# Side-chain changes in a minibinder against a bacterial transmembrane protein

The target was a bacterial transmembrane protein, or possibly one domain of it.

Target sequence: MCYSSNGQFLTQIPTWLIVVAGWFVVHHLSQKRDQRKEARERVDQLVTAILSIEERAVRFHQSDSYQGDVARSLLFDIQRIIAKLKRHPFGSFVISPTLLKELRRAVTLKNFDASKFTRQEANSAILSNIADAVDDIEDQLEQEYERIYLSTEWFVVPSQQKNCR

Starting binder sequence: SSPEERAKKRRKRAEFLEIAEEYKAKGVDEEYIELLKNLFADEDVELEMLRNVVKLFLAQSKDPIAREMYRRILRVLEA

Predicted complex (target, then binder):
């Protein structure tokens, strides 16, 4: 009769399960911290890229002459940053499509025709609209990062899994 | 924009897409084609801006196949 052997096995199941559960808890917390770090890095990279676009757009519009090389570079950089923002840069965040249209419009409209190009002063509407479009995107990125990853609830939600809508 | 302007842009976009697929097969840089596709699809982008962007690309391109594509696209936009 081996009931004590079976009893020892059943008694040890809770202990073994506690160890396994502890490992999953540690793994879960480490994964959440790594996801937050990755998201912070992506936000920093996107903000740096957007600020670089702003700086070069300001120089383009303030130049004494039309610089086609800079205009072409800006078009591609804007398209590349828009594509990155559309691909859910972190978590379930989706940037407002309106902000993306405002960025493209603010940088490129009116002065990209070489025959109509005019040097812009620092207080011009074109430069003010560029700054506003950049600020709005930066603000949304930072606000959504803070909402998702700096909330007290971050560590209790399920790991990064895509839900269907 | 007016319904007539939207219909005009849709016809020109259809012609552009046919040209884009032909030159994609000929090896024209897909990044330029994708940029133009996105501008044509954006309802806030007017035909004048599209023409200016294609003129810029034509002026800067050294690829004779791509230059042929840009000239054909300009004829569509200016028709």
């Amino acid at each position: 009769m081996c009931y004590s052997s079976n009893g020892q096995f059943l008694t040890q199941i809770p202990t073994w399960l506690i160890v396994v559960a502890g490992w999953f808890v540690v793994h879960h917390l480490s994964q959440k911290r790594d996801q937050r770090k990755e998201a912070r890095e992506r936000v920093d990279q996107l903000v740096t890229a957007i600020l670089s676009i702003e700086e070069r757009a300001v120089r383009f519009h303030q130049s004494d002459s039309y610089q086609g090389d800079v205009a072409r570079s800006l078009l591609f950089d804007i398209q590349r940053i828009i594509a990155k923002l559309k691909r859910h840069p972190f978590g379930s965040f989706v940037i407002s499509p309106t902000l993306l249209k405002e960025l493209r419009r603010a940088v490129t409209l009116k002065n990209f025709d070489a025959s109509k190009f005019t040097r812009q002063e620092a207080n011009s509407a074109i430069l003010s609209n560029i700054a506003d479009a950049v600020d709005d995107i930066e603000d949304q990125l930072e606000q959504e990062y803070e909402r998702i990853y700096l909330s007290t609830e971050w560590f209790v939600v399920p790991s990064q899994q895509k839900n269907c809508r | 924009s007016s319904p007539e302007e939207r219909a005009k842009k849709r016809r020109k976009r259809a012609e552009f897409l046919e040209i884009a697929e032909e030159y994609k097969a000929k090896g024209v840089d897909e990044e330029y084609i994708e940029l133009l596709k996105n501008l044509f699809a954006d309802e806030d982008v007017e035909l004048e801006m599209l023409r200016n962007v294609v003129k810029l690309f034509l002026a800067q391109s050294k690829d004779p196949i791509a230059r042929e594509m840009y000239r054909r696209i300009l004829r569509v936009l200016e028709a």

All structures and binding effects described here were predicted by computation, and none was measured in an experiment.

## 1. E34D

The E34D mutant was predicted to bind about as strongly as the starting design. Glu34, in the binder's second helix, only grazed target Gln79, and the shorter aspartate made no lasting contact. So marginal a contact apparently contributed little. The starting sequence remained the working design.

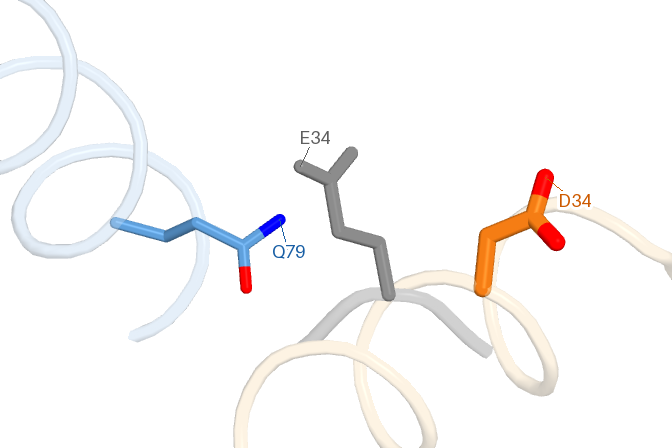
E34D near target Gln79, with the old side chain in gray, the new one in orange and target residues in blue. In every panel, a dashed line is a polar contact in that particular model; a bond that most other predictions lack is treated as absent in the text.

## 2. L56A

For the L56A mutant, the predicted interface was much worse. Leu56, in the binder's third helix, had nestled against target Tyr66, Gly68, Ala71 and Arg72. With alanine, the binder could not be placed reliably. A methyl group probably left too much of this surface uncovered, and leucine was kept.

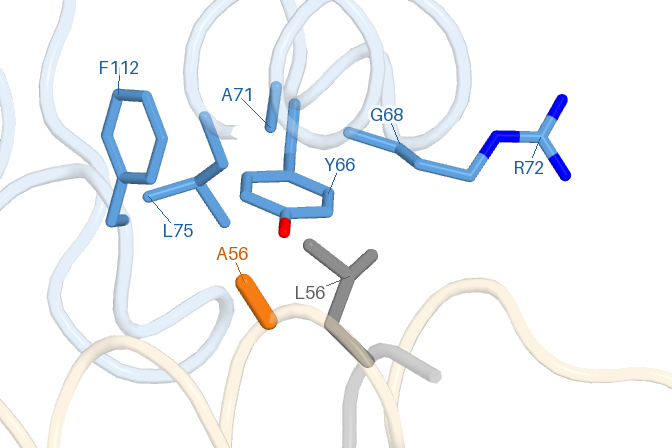
L56A with target Tyr66, Gly68, Ala71, Arg72, Leu75 and Phe112.

## 3. L56K

As for L56K, the binder ended up with far weaker predicted binding, and its position on the target was again uncertain. Lysine has ample length, but it lacks leucine's branching and carries a positive charge. That probably suited neither the nonpolar surface of target Tyr66 and Ala71 nor the nearby Arg72. The mutation was dropped.

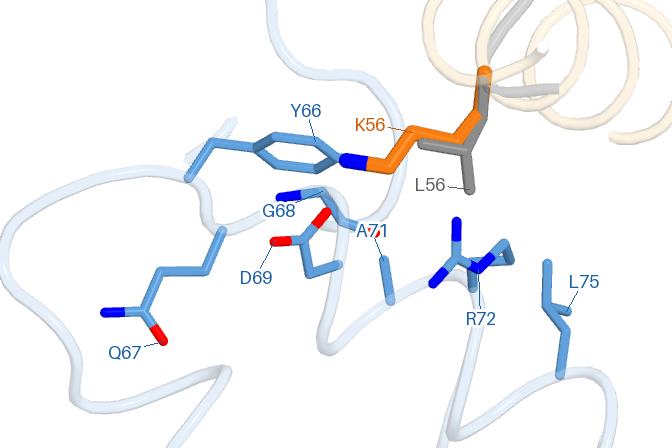
L56K laid onto the earlier design's pose, with target residues including Tyr66, Gly68, Ala71 and Arg72.

## 4. F57T

F57T in the binder was expected to lower affinity sharply. The ring of Phe57, in the third helix, had lain against target Arg72, Leu75 and Phe76, whereas the threonine mutant had no dependable binding arrangement. A small, partly polar side chain presumably could not replace that broad hydrophobic face. Phenylalanine stayed.

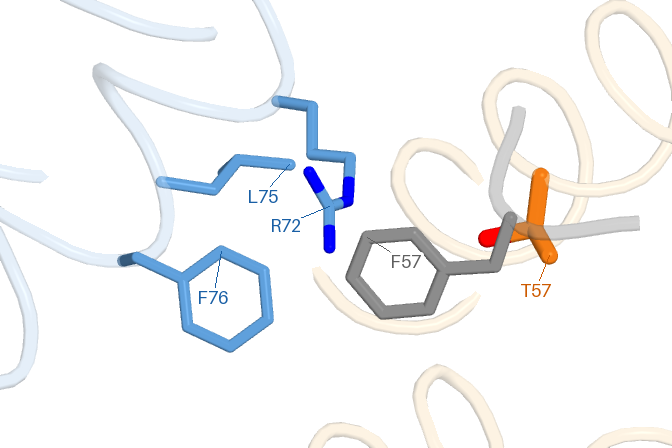
F57T with target Arg72, Leu75 and Phe76.

## 5. E34Y/L35V/E48M

Per the model, E34Y/L35V/E48M probably impaired recognition of the target. In the binder's second helix, Leu35 had rested on target Phe76 and Glu34 had brushed Gln79, while Glu48 in the third helix had just reached target Lys116. The mutant could not be positioned with confidence. Shortening Leu35 may have loosened the hydrophobic packing, but the three effects could not be separated, and none of the mutations was kept.

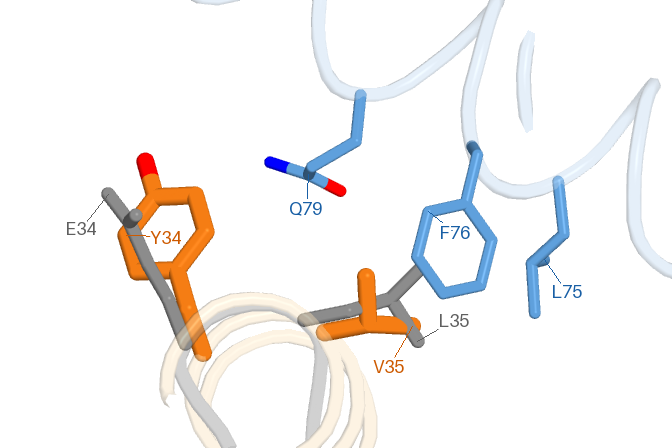
L35V and E34Y with target Leu75, Phe76 and Gln79.

## 6. N52S

The N52S mutant was predicted to bind more strongly. Asn52, in the binder's third helix, had touched target Asp113, and serine did the same. A smaller polar group may have fitted more easily beside that loop, although the contacts offered no clear explanation. N52S entered the working design.

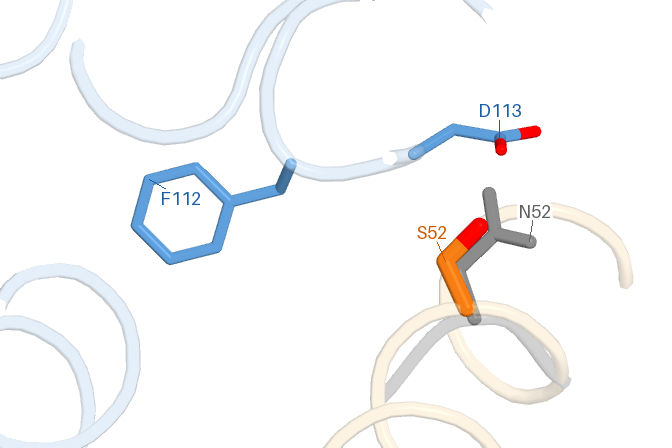
N52S with target Phe112 and Asp113.

## 7. M49E

For the M49E mutant, binding was computed to be much worse. Met49, in the binder's third helix, had leaned on target Thr108, but glutamate found no stable partner. Binder Gln60 also lost its hydrogen bonds to target Asp69 and the Gly68 backbone, which apparently outweighed relief from a like-charge encounter between binder Glu48 and target Asp113. In this sequence, packing seemed to have been given up for nothing in return. The working design was unchanged.

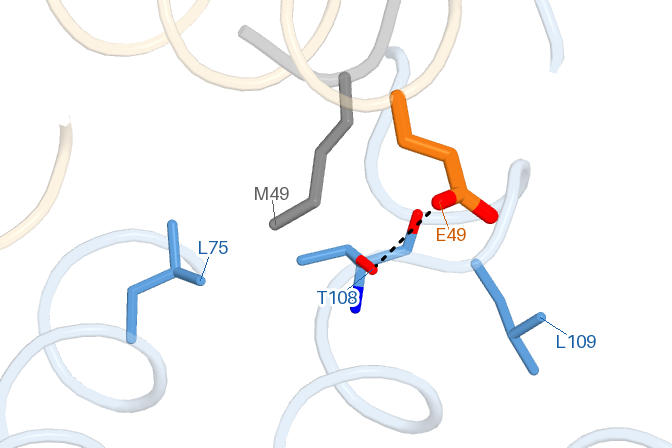
M49E with target Leu75, Thr108 and Leu109.

## 8. F57L

As for F57L, the binder was modelled as binding far more weakly. Where binder Phe57 had covered target Arg72, Leu75 and Phe76, leucine only skimmed Arg72, and binder Gln60 lost its hydrogen bond to the target's Gly68 backbone. Hydrophobicity alone therefore seemed insufficient, and the size and flat shape of the ring probably mattered. Phe57 was retained.

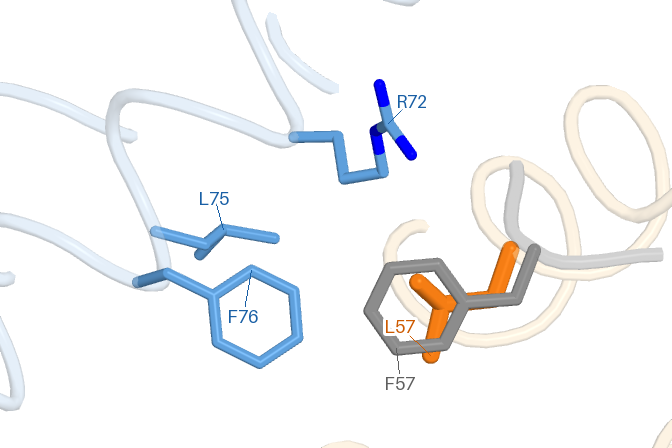
F57L with target Arg72, Leu75 and Phe76.

## 9. M49E/S52N/S61A

M49E/S52N/S61A in the binder was expected to raise affinity. This time Glu49 formed a salt bridge with target Arg104, hydrogen-bonded to Thr108 and touched Leu109. The restored Asn52 bonded to the target's Thr108 backbone, replacing serine's contact with Asp113. Binder position 61, in a loop, had no persistent contact as either serine or alanine.

The neighbours rearranged too. Binder Glu46 paired with target Arg105, the binder's Asp44 backbone bonded to Arg104, and binder Glu48 exchanged its unfavourable approach to Asp113 for contact with Leu109. Binder Asn38 lost a hydrogen bond to target Gln79, and binder Leu39 left Arg104.

The value of Glu49 thus appeared to depend on the surrounding sequence, though no single mutation could be credited. All three were carried into the working design.

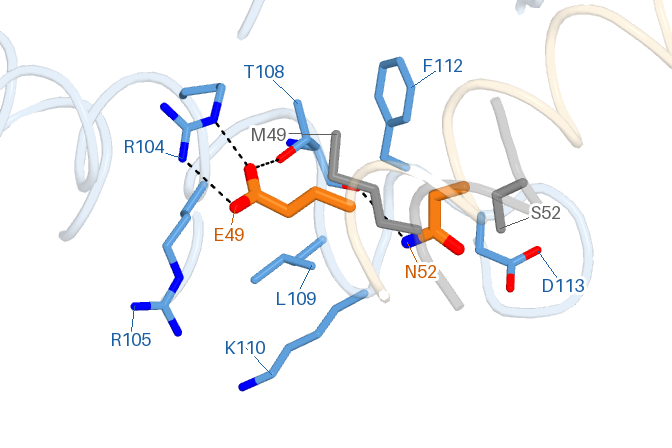
M49E and S52N with target residues including Arg104, Arg105, Thr108, Leu109 and Asp113.

## 10. V45Y

Per the model, V45Y probably enhanced recognition of the target. Val45, in the loop before the binder's third helix, had sat against target Arg104, yet tyrosine made only glancing contact with Arg105.

The benefit may have been indirect, through a resettling of the loop. Binder Leu39 regained target Arg104, binder Asp42 switched its salt bridge from Arg104 to Lys101, and binder Glu48 bonded to the Lys110 backbone. Binder Asp44 meanwhile gave up its contacts with Lys101 and Arg104. V45Y joined the working design.

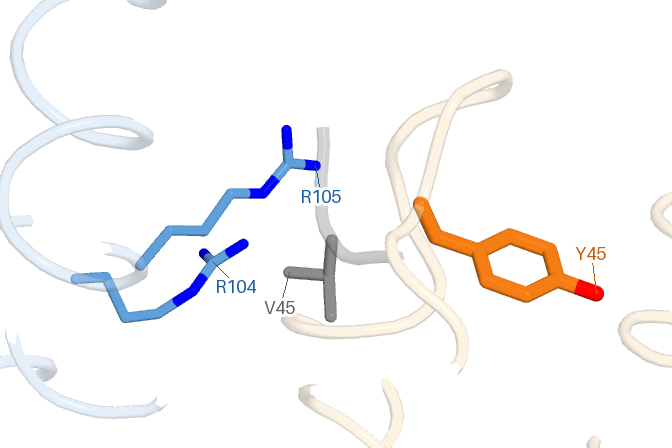
V45Y with target Arg104 and Arg105.

## 11. E49Y/L56F/F57W

The E49Y/L56F/F57W mutant was predicted to bind much less strongly, and no trustworthy placement emerged. In the working design, binder Glu49 bridged to target Arg104 and Arg105, Leu56 fitted among Tyr66, Gly68, Ala71, Arg72 and Phe112, and Phe57 met Leu75 and Phe76. Three larger aromatic side chains removed an acid and may have crowded the third helix against the target. Their separate effects were unknown, and all were discarded.

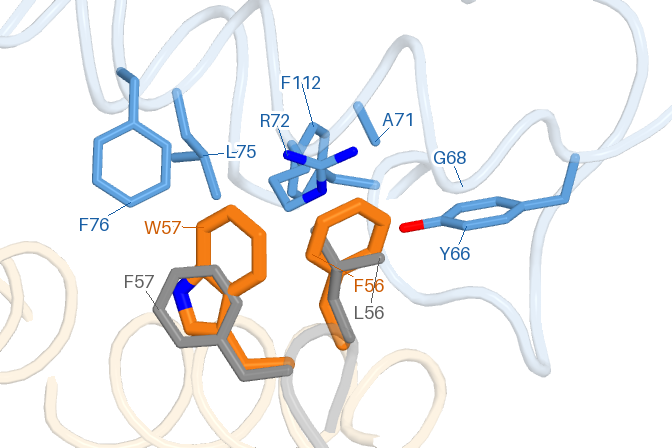
L56F and F57W laid onto the earlier design's pose, with target residues including Tyr66, Arg72, Leu75, Phe76 and Phe112.

## 12. N38V/E46R/E49F

For the N38V/E46R/E49F mutant, the modelled interface was far poorer. Val38, in the binder's second helix, kept asparagine's contact with target Gln79. In the binder's loop, Arg46 lost the contact that glutamate had made with target Arg105. Phe49 touched target Thr108 and Phe112 but could not reproduce the salt bridges to Arg104 and Arg105 or the hydrogen bond to Thr108.

Binder Glu48 also left target Leu109 and Lys110 for a salt bridge with Lys116. Removing two acids and adding a base opposite a positive patch was a plausible cause of the decline, although no mutation was isolated. The set was not kept.

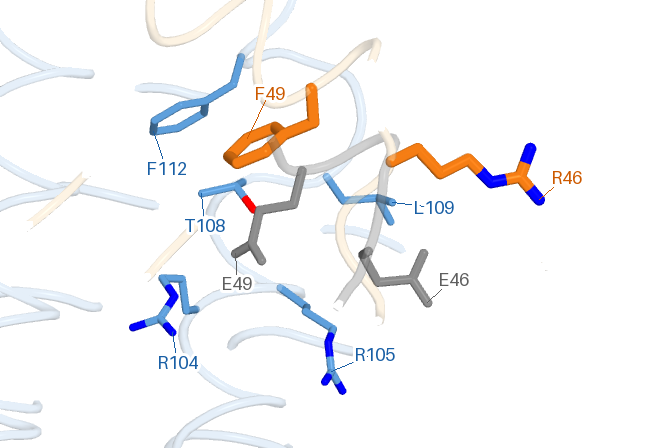
E49F and E46R with target Arg104, Arg105, Thr108, Leu109 and Phe112.

## 13. Y32L

As for Y32L, the binder ended up with much weaker predicted binding. Tyr32, in its second helix, had spanned target Arg72 and Phe76, while leucine reached only Phe76. Binder Phe57 picked up contact with Arg72, but binder Gln60 lost its hydrogen bond to that residue. The tyrosine may have helped hold the arginine in place, and it was retained.

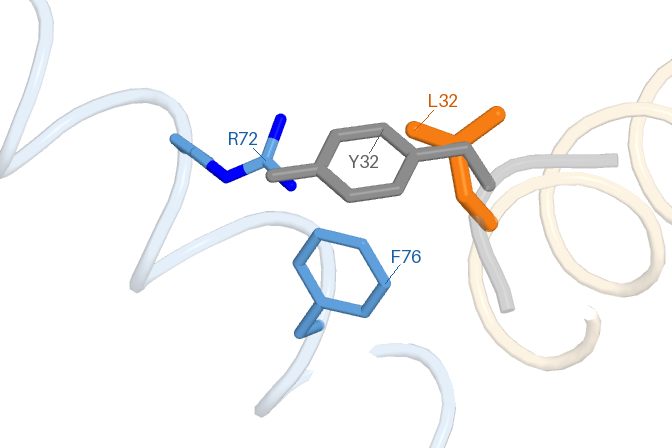
Y32L with target Arg72 and Phe76.

## 14. Y32Q

Y32Q in the binder was expected to reduce affinity greatly. Glutamine made only faint contact with target Arg72 and Phe76, and binder Gln60 again lost its bond to Arg72. The binder's Glu31 and Lys55 also lost a salt bridge to target Arg80 and a hydrogen bond to target Ser115, respectively, although its Asp42 gained a bridge to Arg104. A flexible polar chain was apparently a poor substitute for the ring, so the mutation was dropped.

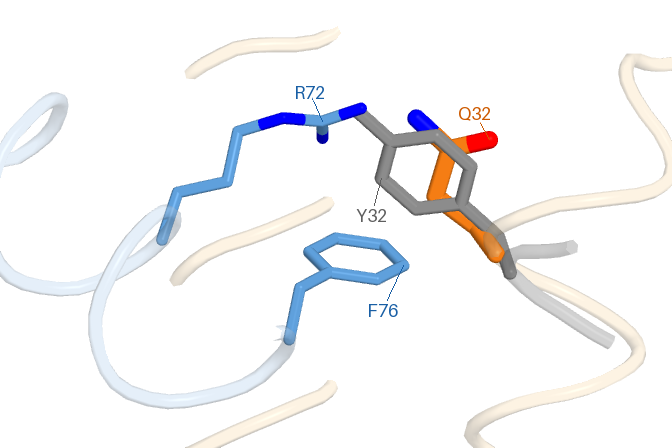
Y32Q with target Arg72 and Phe76.

## 15. V53W

Per the model, V53W probably impaired recognition severely. Val53, in the binder's third helix, had touched target Leu75, and tryptophan reached both Leu75 and Arg104. New contacts appeared elsewhere, including a hydrogen bond from binder Tyr32 to target Arg72. However, binder Leu35 lost Leu75, and the salt bridges from binder Glu31 to Arg80 and binder Asp42 to Lys101 disappeared. The bulky indole may have displaced its neighbours. Valine stayed.

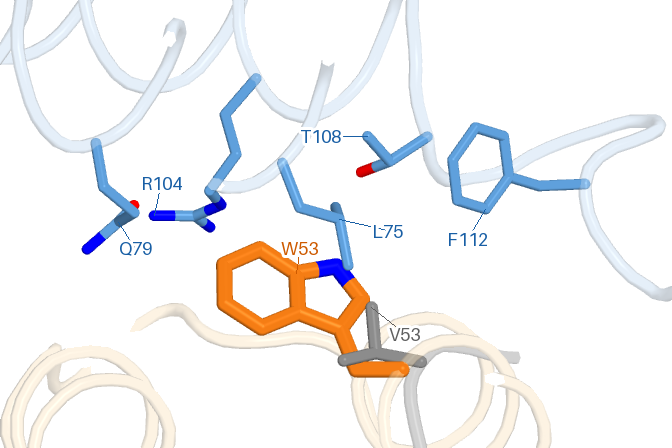
V53W with target Leu75, Gln79, Arg104, Thr108 and Phe112.

## 16. Y32F

The Y32F mutant was predicted to bind far less strongly. Although it differed from tyrosine only by a hydroxyl, binder Phe32 lost target Arg72 and scarcely met Phe76. The hydrogen bonds from binder Gln60 to target Arg72 and binder Lys55 to target Ser115 went too. Both the ring and its hydroxyl thus seemed necessary, even though Tyr32 showed no hydrogen bond to the target in the working design. Tyrosine was kept.

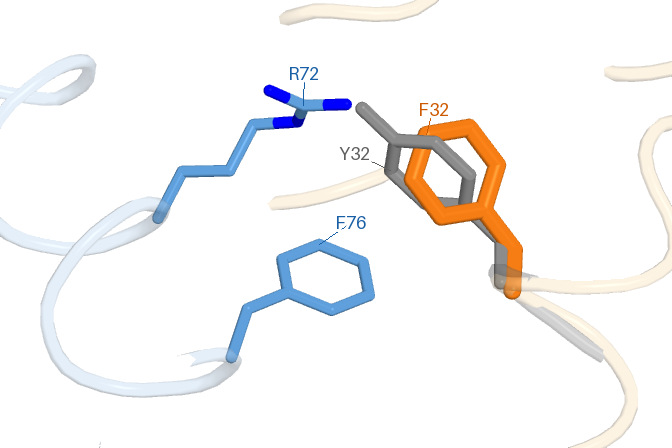
Y32F with target Arg72 and Phe76.

## 17. L39I/E46D/L56Q

For the L39I/E46D/L56Q mutant, predicted binding was much worse. Binder Ile39 preserved leucine's contact with target Arg104. Binder Asp46 gained a salt bridge to target Arg105, while binder Glu49 lost its own. Binder Gln56 bonded to the target's Gly68 backbone and still touched Ala71, Arg72 and Phe112, but no longer Tyr66. A polar amide in leucine's place was a likely liability, consistent with the other mutants at position 56, though this combination could not prove it. None was adopted.

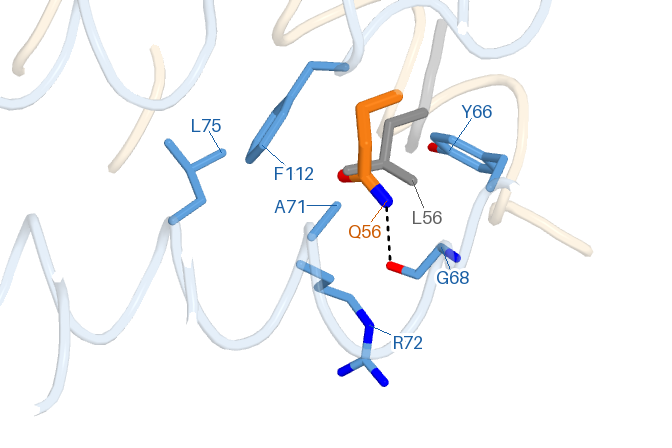
L56Q with target Tyr66, Gly68, Ala71, Arg72, Leu75 and Phe112.

## What the predictions favored

The best design was the mutant from section 10, which differed from the start by V45Y/M49E/S61A, position 52 having returned to asparagine. It was predicted to bind far better than the starting design, with a confidently modelled interface.

Final binder sequence: SSPEERAKKRRKRAEFLEIAEEYKAKGVDEEYIELLKNLFADEDYELEELRNVVKLFLAQAKDPIAREMYRRILRVLEA

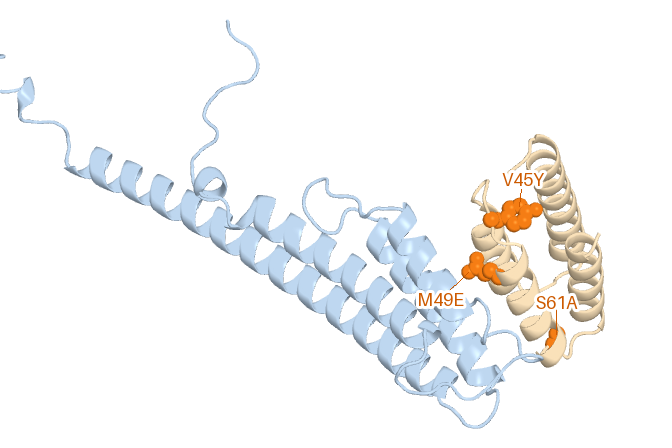
The whole final complex, with the target in pale blue, the binder in pale orange and the side chains that differ from the start as orange spheres.

The predictions favored a closely fitted, mostly hydrophobic core. On the binder, this meant leucine at 56 against target Tyr66, Gly68, Ala71, Arg72 and Phe112, phenylalanine at 57 against Leu75 and Phe76, and a compact valine at 53 beside Leu75, with Leu35 alongside. Binder position 32 called for tyrosine, since each replacement weakened contact with target Arg72 and cost binder Gln60 its hydrogen bond there.

Beside this core, the predictions favored binder acids facing the target's basic residues: Glu31 at Arg80, Asp42 at Lys101, and Glu46 and Glu49 at the Arg104 and Arg105 patch. Glu49 appeared useful only in a sequence that let it form salt bridges. Binder positions 34, 45 and 52 each accepted a substitution, with tyrosine preferred to valine at 45.

The changes to avoid, by these predictions, were shrinking Leu56 or Phe57, making either polar, enlarging Val53, replacing Tyr32, and probably removing the acids opposite the target's arginines.